# Reading a minibinder's interface with acylphosphatase

The starting design is a 66-residue minibinder that rests two helices against its target, an acylphosphatase from Clostridia.

Target sequence: MIRCLIIVEGRVQGVGFRYFAQSNAIKYALTGFARNLNNGMVEIQVQGLEENISKFLSIIKEGNRFIRVDDYSLKKIGLVEDENKFKVSY

Starting design: NAEEEIRRRNAKRFAEYVVYIFTEKPELSLAEQLEQIHHYYLDLLEEQRKELEELRRALREHHHHQ

A model of the two together, with the target as the first chain:
């Protein structure tokens, strides 16, 4: 069980990216959140099994016709107790 | 005007996304397709609201300082 901070750059705001991330996080039993940053990037925090985080990251990097991930950073961070959802802030 | 341009641009983006879901995601049920379209629309509206507010603020500041 680890937690990762992921900062995503690209065509990732206004294109359904946060919902795309939420759907895939749920699919891989990950908790956390996604939120838009003022600089046009998206902050994602995910918590769960490391192998599932790796699968999640592979999927979100691929994006779709509307989502283009140009770059990202990944950093292990401290766990959050009693987190059971992946939330989207609108 | 600039607000109409933003709204028209986003109407086109929304229509394009709807077509994408129906043509590239036929394995989803209609309910699931509509759910994905709904969430895209919410994301698009949030960005539209932010963009329109910034445009309106800039116009108010221009008039105020002239």
């Amino acid at each position: 069980m680890i937690r990762c901070l992921i900062i995503v750059e690209g065509r990732v705001q206004g294109v359904g990216f946060r919902y795309f991330a939420q759907s895939n996080a749920i699919k891989y039993a990950l908790t956390g959140f996604a939120r838009n940053l003022n600089n046009g990037m998206v902050e994602i925090q995910v918590q769960g099994l490391e192998e599932n985080i790796s699968k999640f990251l592979s999927i979100i990097k691929e994006g779709n016709r509307f989502i283009r991930v140009d770059d990202y950073s990944l950093k292990k961070i401290g766990l959050v107790e009693d987190e059971n959802k992946f939330k989207v802030s609108y | 005007n600039a607000e109409e341009e933003i709204r028209r641009r986003n109407a086109k983006r929304f229509a394009e996304y709807v077509v994408y879901i129906f043509t590239e995601k036929p394995e989803l049920s209609l309910a699931e397709q509509l759910e994905q379209i709904h969430h895209y629309y919410l994301d698009l509206l949030e960005e539209q609201r932010k963009e329109l507010e910034e445009l309106r603020r800039a116009l108010r500041e221009h008039h105020h300082h002239q």

The binder's first helix lays E16, Y17 and Y20 against F66 in a target loop, with Y20 also meeting target R65. Its second helix runs along the target loop from Q13 to G16 and reaches target R18, Y19, N36 and Y90.

All structures and shifts in binding here are computed predictions, unconfirmed by measurement. Each design is made from the running best and compared with it.

## Design 1: Y40F

Binder Y40, on the second helix, rests against target V15. In the computational model, does Y40F tighten or loosen the complex?

Prediction: It tightens the complex, and this design becomes the running best.

F40 keeps the contact with V15 and also reaches target F66. Phenylalanine is tyrosine without the hydroxyl, so a wholly nonpolar ring probably settles more easily between these hydrophobic side chains.

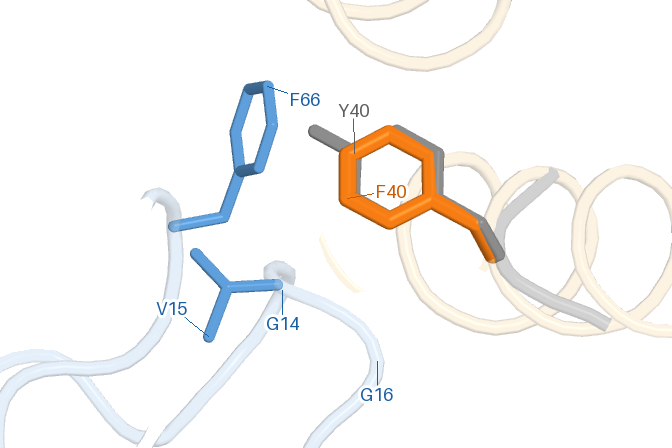
Y40F, with the old side chain in gray, the new one in orange, and target G14, V15, G16 and F66 in blue. Each close-up shows one of several predicted models, with close polar atoms joined by dashes; the text counts only contacts that most of the models share.

## Design 2: E24S

Binder E24, on the first helix, has no lasting contact with the target in the running best. Would you expect E24S to destabilise the complex?

Prediction: No, stability likely stays about the same, and E24 is kept.

Serine finds no steady partner either, so there seems little to gain or lose in this setting.

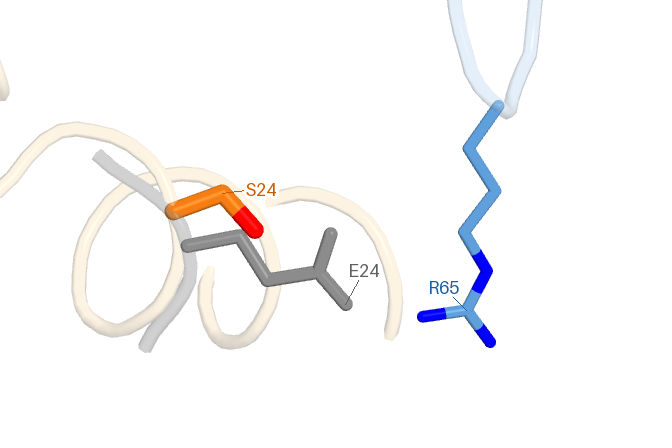
E24S, shown with target R65.

## Design 3: F40M and E46Y

On the second helix, binder F40 touches target V15 and F66, while binder E46 forms a salt bridge with target R18. Is the pair F40M and E46Y beneficial, detrimental or neutral?

Prediction: Strongly detrimental. Neither change is carried forward.

The model cannot place this binder reliably. Losing the ring, losing the charge pair or adding bulk at position 46 could each matter, and this design cannot separate them.

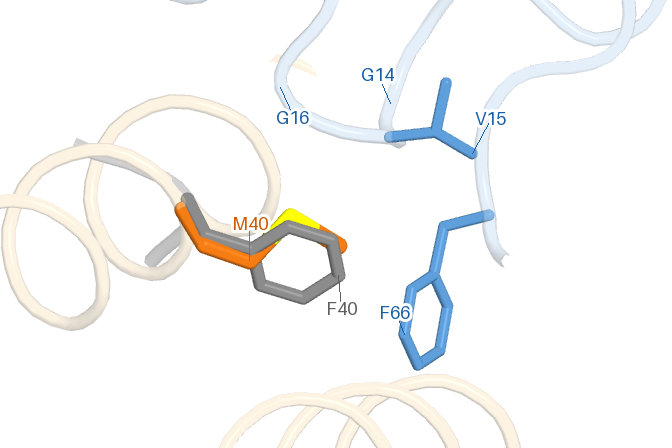
F40M, shown with target G14, V15, G16 and F66.

## Design 4: D43Y

Binder D43, on the second helix, hydrogen-bonds to the backbone of target G14, V15 and G16 and forms a salt bridge with target R18. Does D43Y tighten or loosen the modelled complex?

Prediction: It loosens the complex greatly, so D43 stays.

No dependable bound arrangement emerges. A small carboxylate can accept hydrogen bonds from backbone amides while pairing with arginine, and a bulky, uncharged tyrosine presumably cannot fill that role.

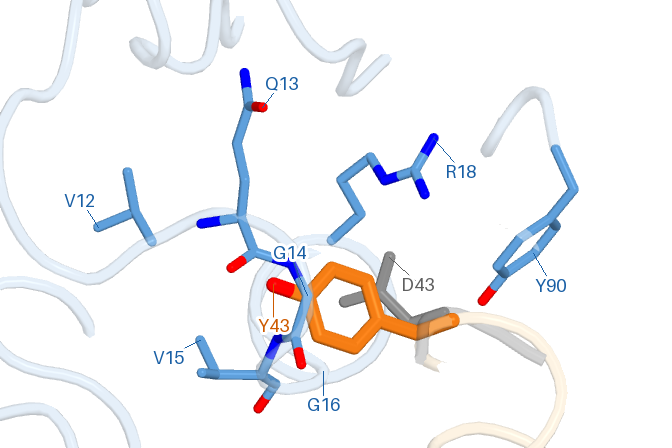
D43Y laid onto the earlier design's pose, with target V12 through G16, R18 and Y90.

## Design 5: E16Y

Binder E16, on the first helix, lies against target F66. Would you expect E16Y to destabilise the complex?

Prediction: Yes, the complex is likely much less stable, and the change is dropped.

A ring beside F66 sounds attractive, but the binder's placement becomes uncertain, leaving no contacts to explain the result. Tyrosine may crowd a spot already shared by binder Y17, Y20 and F40.

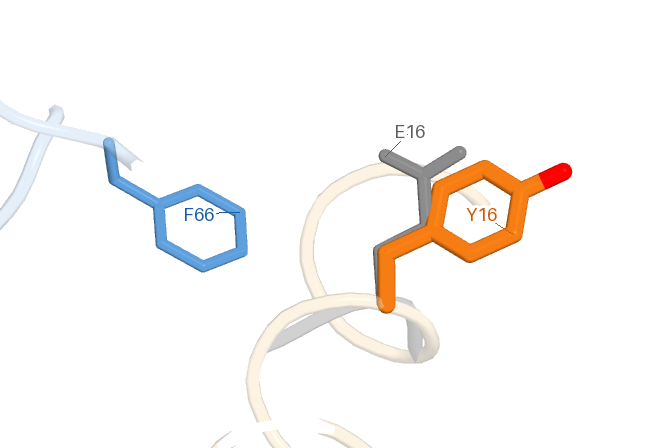
E16Y laid onto the earlier design's pose, with target F66.

## Design 6: E35R

Binder E35, on the second helix, leans on target Y19. Which label fits E35R: beneficial, detrimental or neutral?

Prediction: Beneficial. R35 joins F40 in the running best.

The arginine only grazes Y19. Elsewhere, binder E32 gains a hydrogen bond to that tyrosine, while binder E47 loses one to target N36. This exchange does not clearly explain the gain, which may be an indirect effect of reversing the charge.

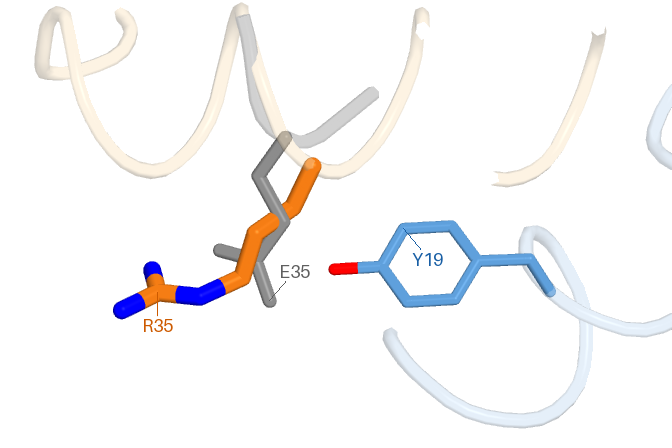
E35R, shown with target Y19.

## Design 7: E47Y

Binder E47, farther along the second helix, sits against target Q13 and G14. In the model, does E47Y tighten or loosen the complex?

Prediction: It tightens the complex greatly, and Y47 is carried forward.

Tyrosine touches the same two residues, and binder E24 gains a salt bridge with target R65. Glycine leaves its backbone exposed, so a flat ring may cover this stretch of loop better than a flexible, charged glutamate.

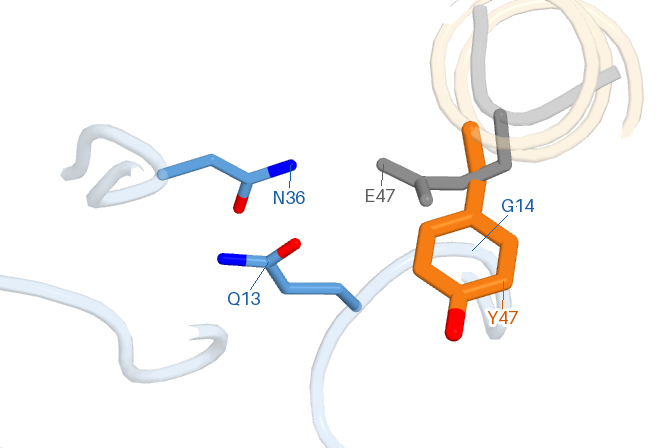
E47Y, shown with target Q13, G14 and N36.

## Design 8: K12E

Binder K12, on the first helix, makes no persistent contact with the target. Should K12E destabilise the complex?

Prediction: No, stability is likely much the same, and the running best stands.

Glutamate does not engage the target either. Even a charge reversal seems to matter little this far from the interface.

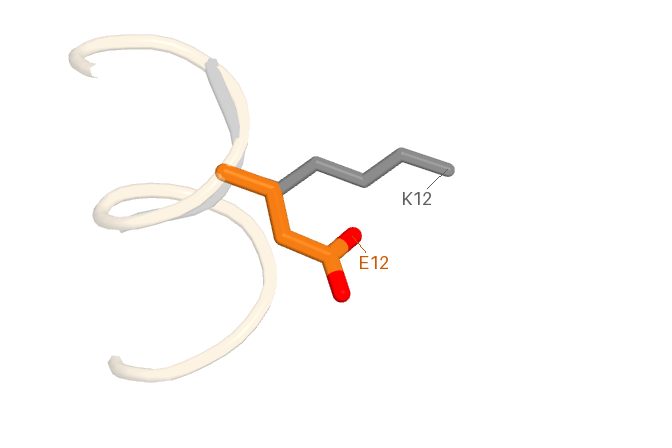
K12E, with no target residue near enough to draw.

## Design 9: Y20F

Binder Y20, on the first helix, presses against target R65 and F66. Is Y20F beneficial, detrimental or neutral?

Prediction: Neutral, so Y20 remains.

F20 keeps both contacts, suggesting that the ring matters more than the hydroxyl. The salt bridge from binder E24 to target R65 disappears at no evident cost, so it probably contributes little.

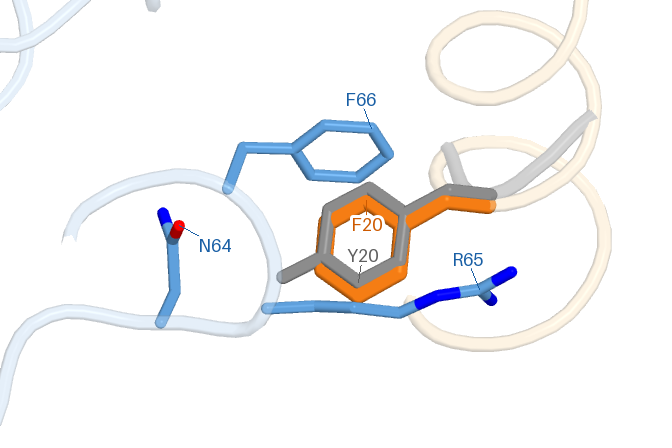
Y20F, shown with target N64, R65 and F66.

## Design 10: F40N

Binder F40 spans target V15 and F66. Does F40N tighten or loosen the computed complex?

Prediction: It loosens the complex greatly, and F40 is retained.

N40 hydrogen-bonds to the backbone of target V15, and binder H39 gains a contact with target Y90, but the ring's packing is gone. A new hydrogen bond, which must compete with water, apparently cannot repay the lost hydrophobic contact.

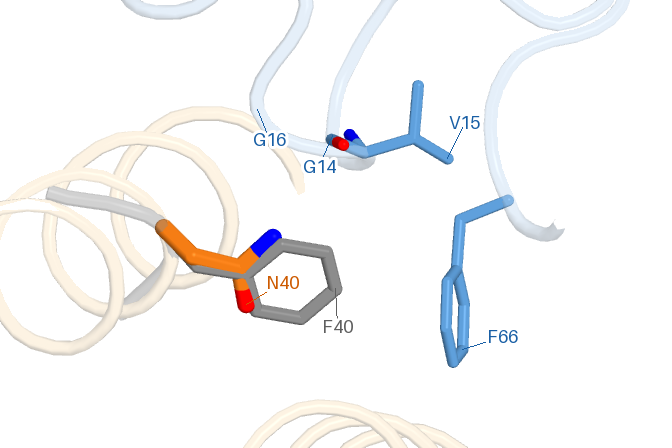
F40N, shown with target G14, V15, G16 and F66.

## Design 11: Y47R

Binder Y47 covers target Q13 and G14. Would you expect Y47R to destabilise the complex?

Prediction: Yes, the complex is likely destabilised, so Y47 stays.

R47 touches G14 but loses Q13. Both glutamate and arginine fare worse than tyrosine here, which suggests that this surface prefers a broad ring to a flexible chain of either charge.

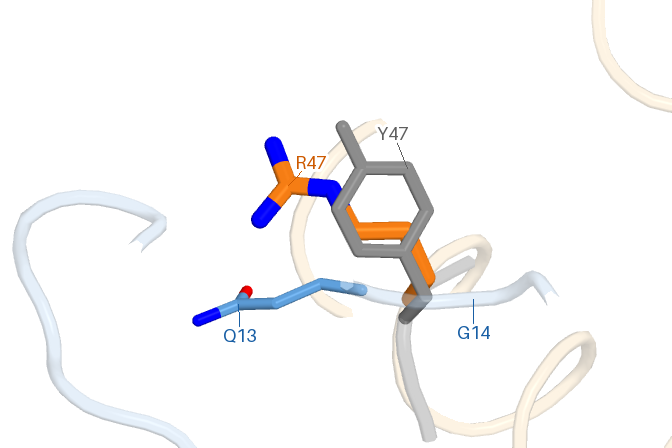
Y47R, shown with target Q13 and G14.

## Design 12: D43Y alongside R35 and Y47

In the current running best, binder D43 touches target G14 and G16, hydrogen-bonds to the backbone of V15 and G16, and pairs with R18. In this setting, is D43Y beneficial, detrimental or neutral?

Prediction: Strongly detrimental, and the change is set aside.

Again the model finds no trustworthy placement. The gains elsewhere on the helix apparently cannot make up for the aspartate's fit to this loop.

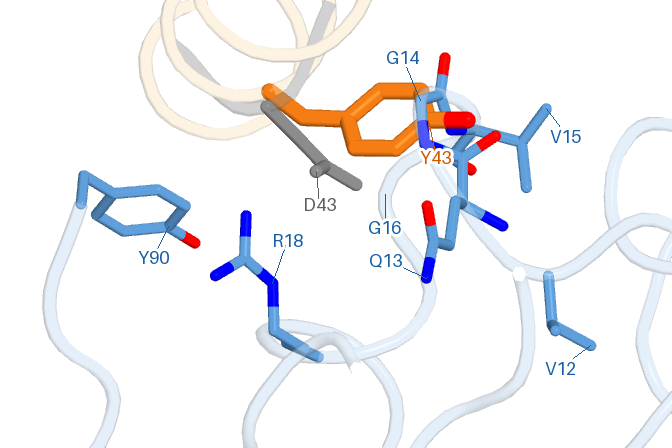
D43Y overlaid on the earlier design's pose, with target V12 through G16, R18 and Y90.

## Design 13: Q36S and L45M

On the second helix, binder Q36 rests on target Y19, while binder L45 has no regular target partner. Together, do Q36S and L45M tighten or loosen the modelled complex?

Prediction: They tighten it, and both enter the running best.

S36 only brushes Y19, and M45 makes no steady contact. Elsewhere, binder F40 reaches target G16, binder D43 meets target Y90, and binder E46 hydrogen-bonds to target N36. Hydrogen bonds from binder E32 to target Y19 and from binder D43 to the target V15 backbone are lost. The helix may be settling differently, but neither change can be credited alone.

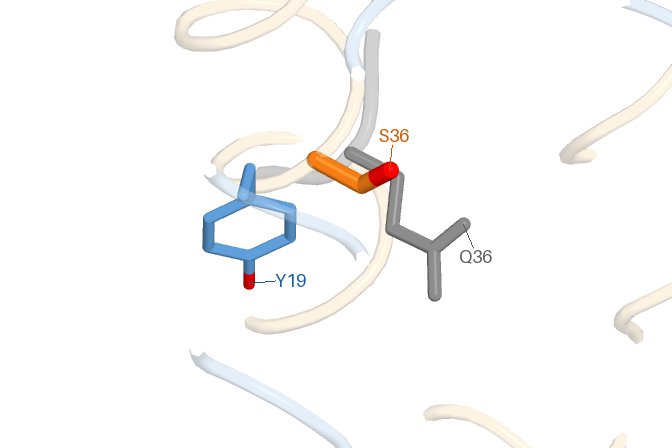
Q36S, shown with target Y19.

## Design 14: F40I

Binder F40 now contacts target V15, G16 and F66. Would you expect F40I to destabilise the complex?

Prediction: Yes, stability likely falls, and F40 is kept.

I40 holds on to V15 alone. Hydrophobic character is apparently not enough, as the shorter, branched isoleucine seems to lack the ring's reach.

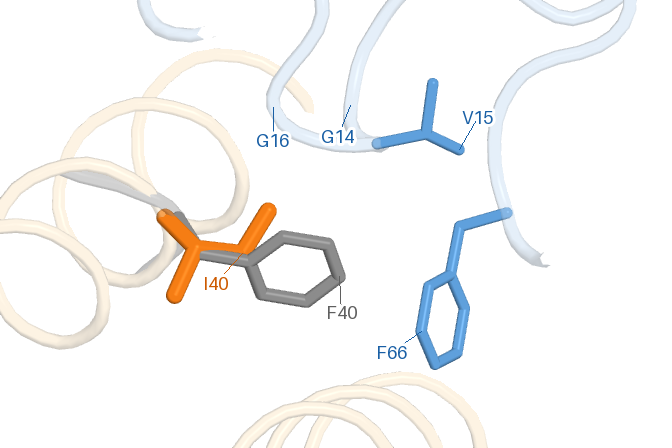
F40I, shown with target G14, V15, G16 and F66.

## Design 15: E32V

Binder E32, early in the second helix, no longer has a steady target contact. Which label suits E32V: beneficial, detrimental or neutral?

Prediction: Neutral, leaving the running best as it is.

Valine also lacks a lasting partner, and a nonpolar side chain presumably adds little without a surface to bury itself against.

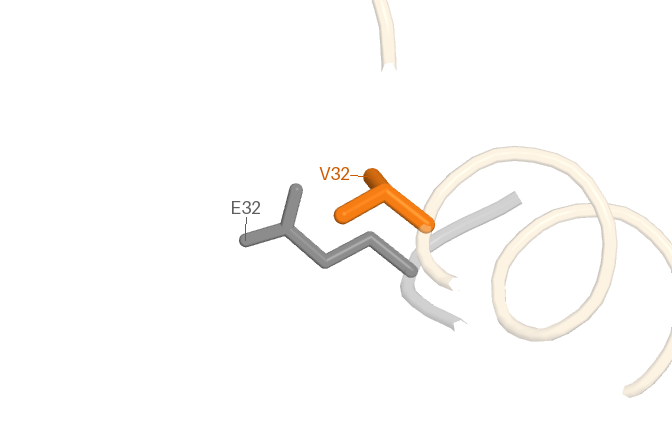
E32V, with no target residue near enough to draw.

## Design 16: E46N

Binder E46 forms a salt bridge with target R18 and a hydrogen bond with target N36. In the model, does E46N tighten or loosen the complex?

Prediction: It loosens the complex, so E46 stays.

N46 keeps neither interaction, probably because it is shorter and uncharged. Binder D43 also trades a backbone hydrogen bond with target G14 for one with V15.

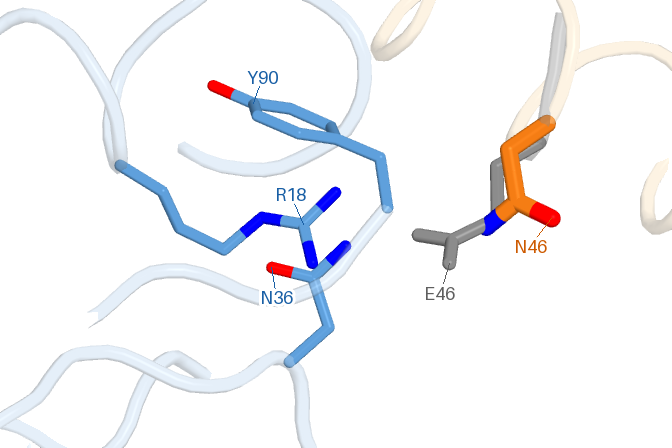
E46N, shown with target R18, N36 and Y90.

## Y40F, E35R, E47Y, Q36S and L45M together

The overall best is design 13, which is predicted to bind far better than the start and has a confidently modelled interface.

Final design: NAEEEIRRRNAKRFAEYVVYIFTEKPELSLAEQLRSIHHFYLDLMEYQRKELEELRRALREHHHHQ

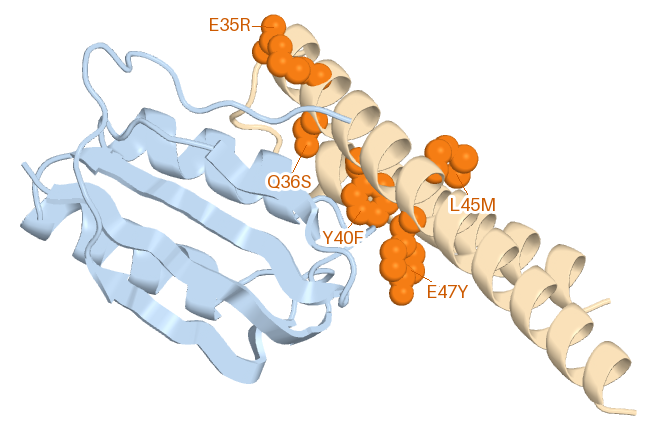
The whole final complex, with the target in pale blue, the binder in pale orange, and side chains that differ from the start as orange spheres.

## What does this target want from a binder?

The predictions favor a helix fitted closely to the target loop from Q13 to G16. At binder position 43 they favor aspartate, which bonds to the loop's backbone and pairs with target R18, and at 46 a glutamate that reaches target R18 and N36. Rings flank these acids: phenylalanine at 40 bridges target V15 and F66, and tyrosine at 47 covers target Q13 and G14.

On the first helix, binder E16, Y17 and either tyrosine or phenylalanine at 20 surround target F66. Near target Y19, the predictions favor binder R35, and S36 when paired with the more remote M45, though the reasons are unclear. The changes tried at binder positions 12, 24 and 32 make little difference.

The predictions argue against tyrosine at binder positions 16 or 43, a polar or shorter side chain at 40, asparagine at 46, and a flexible, charged residue at 47.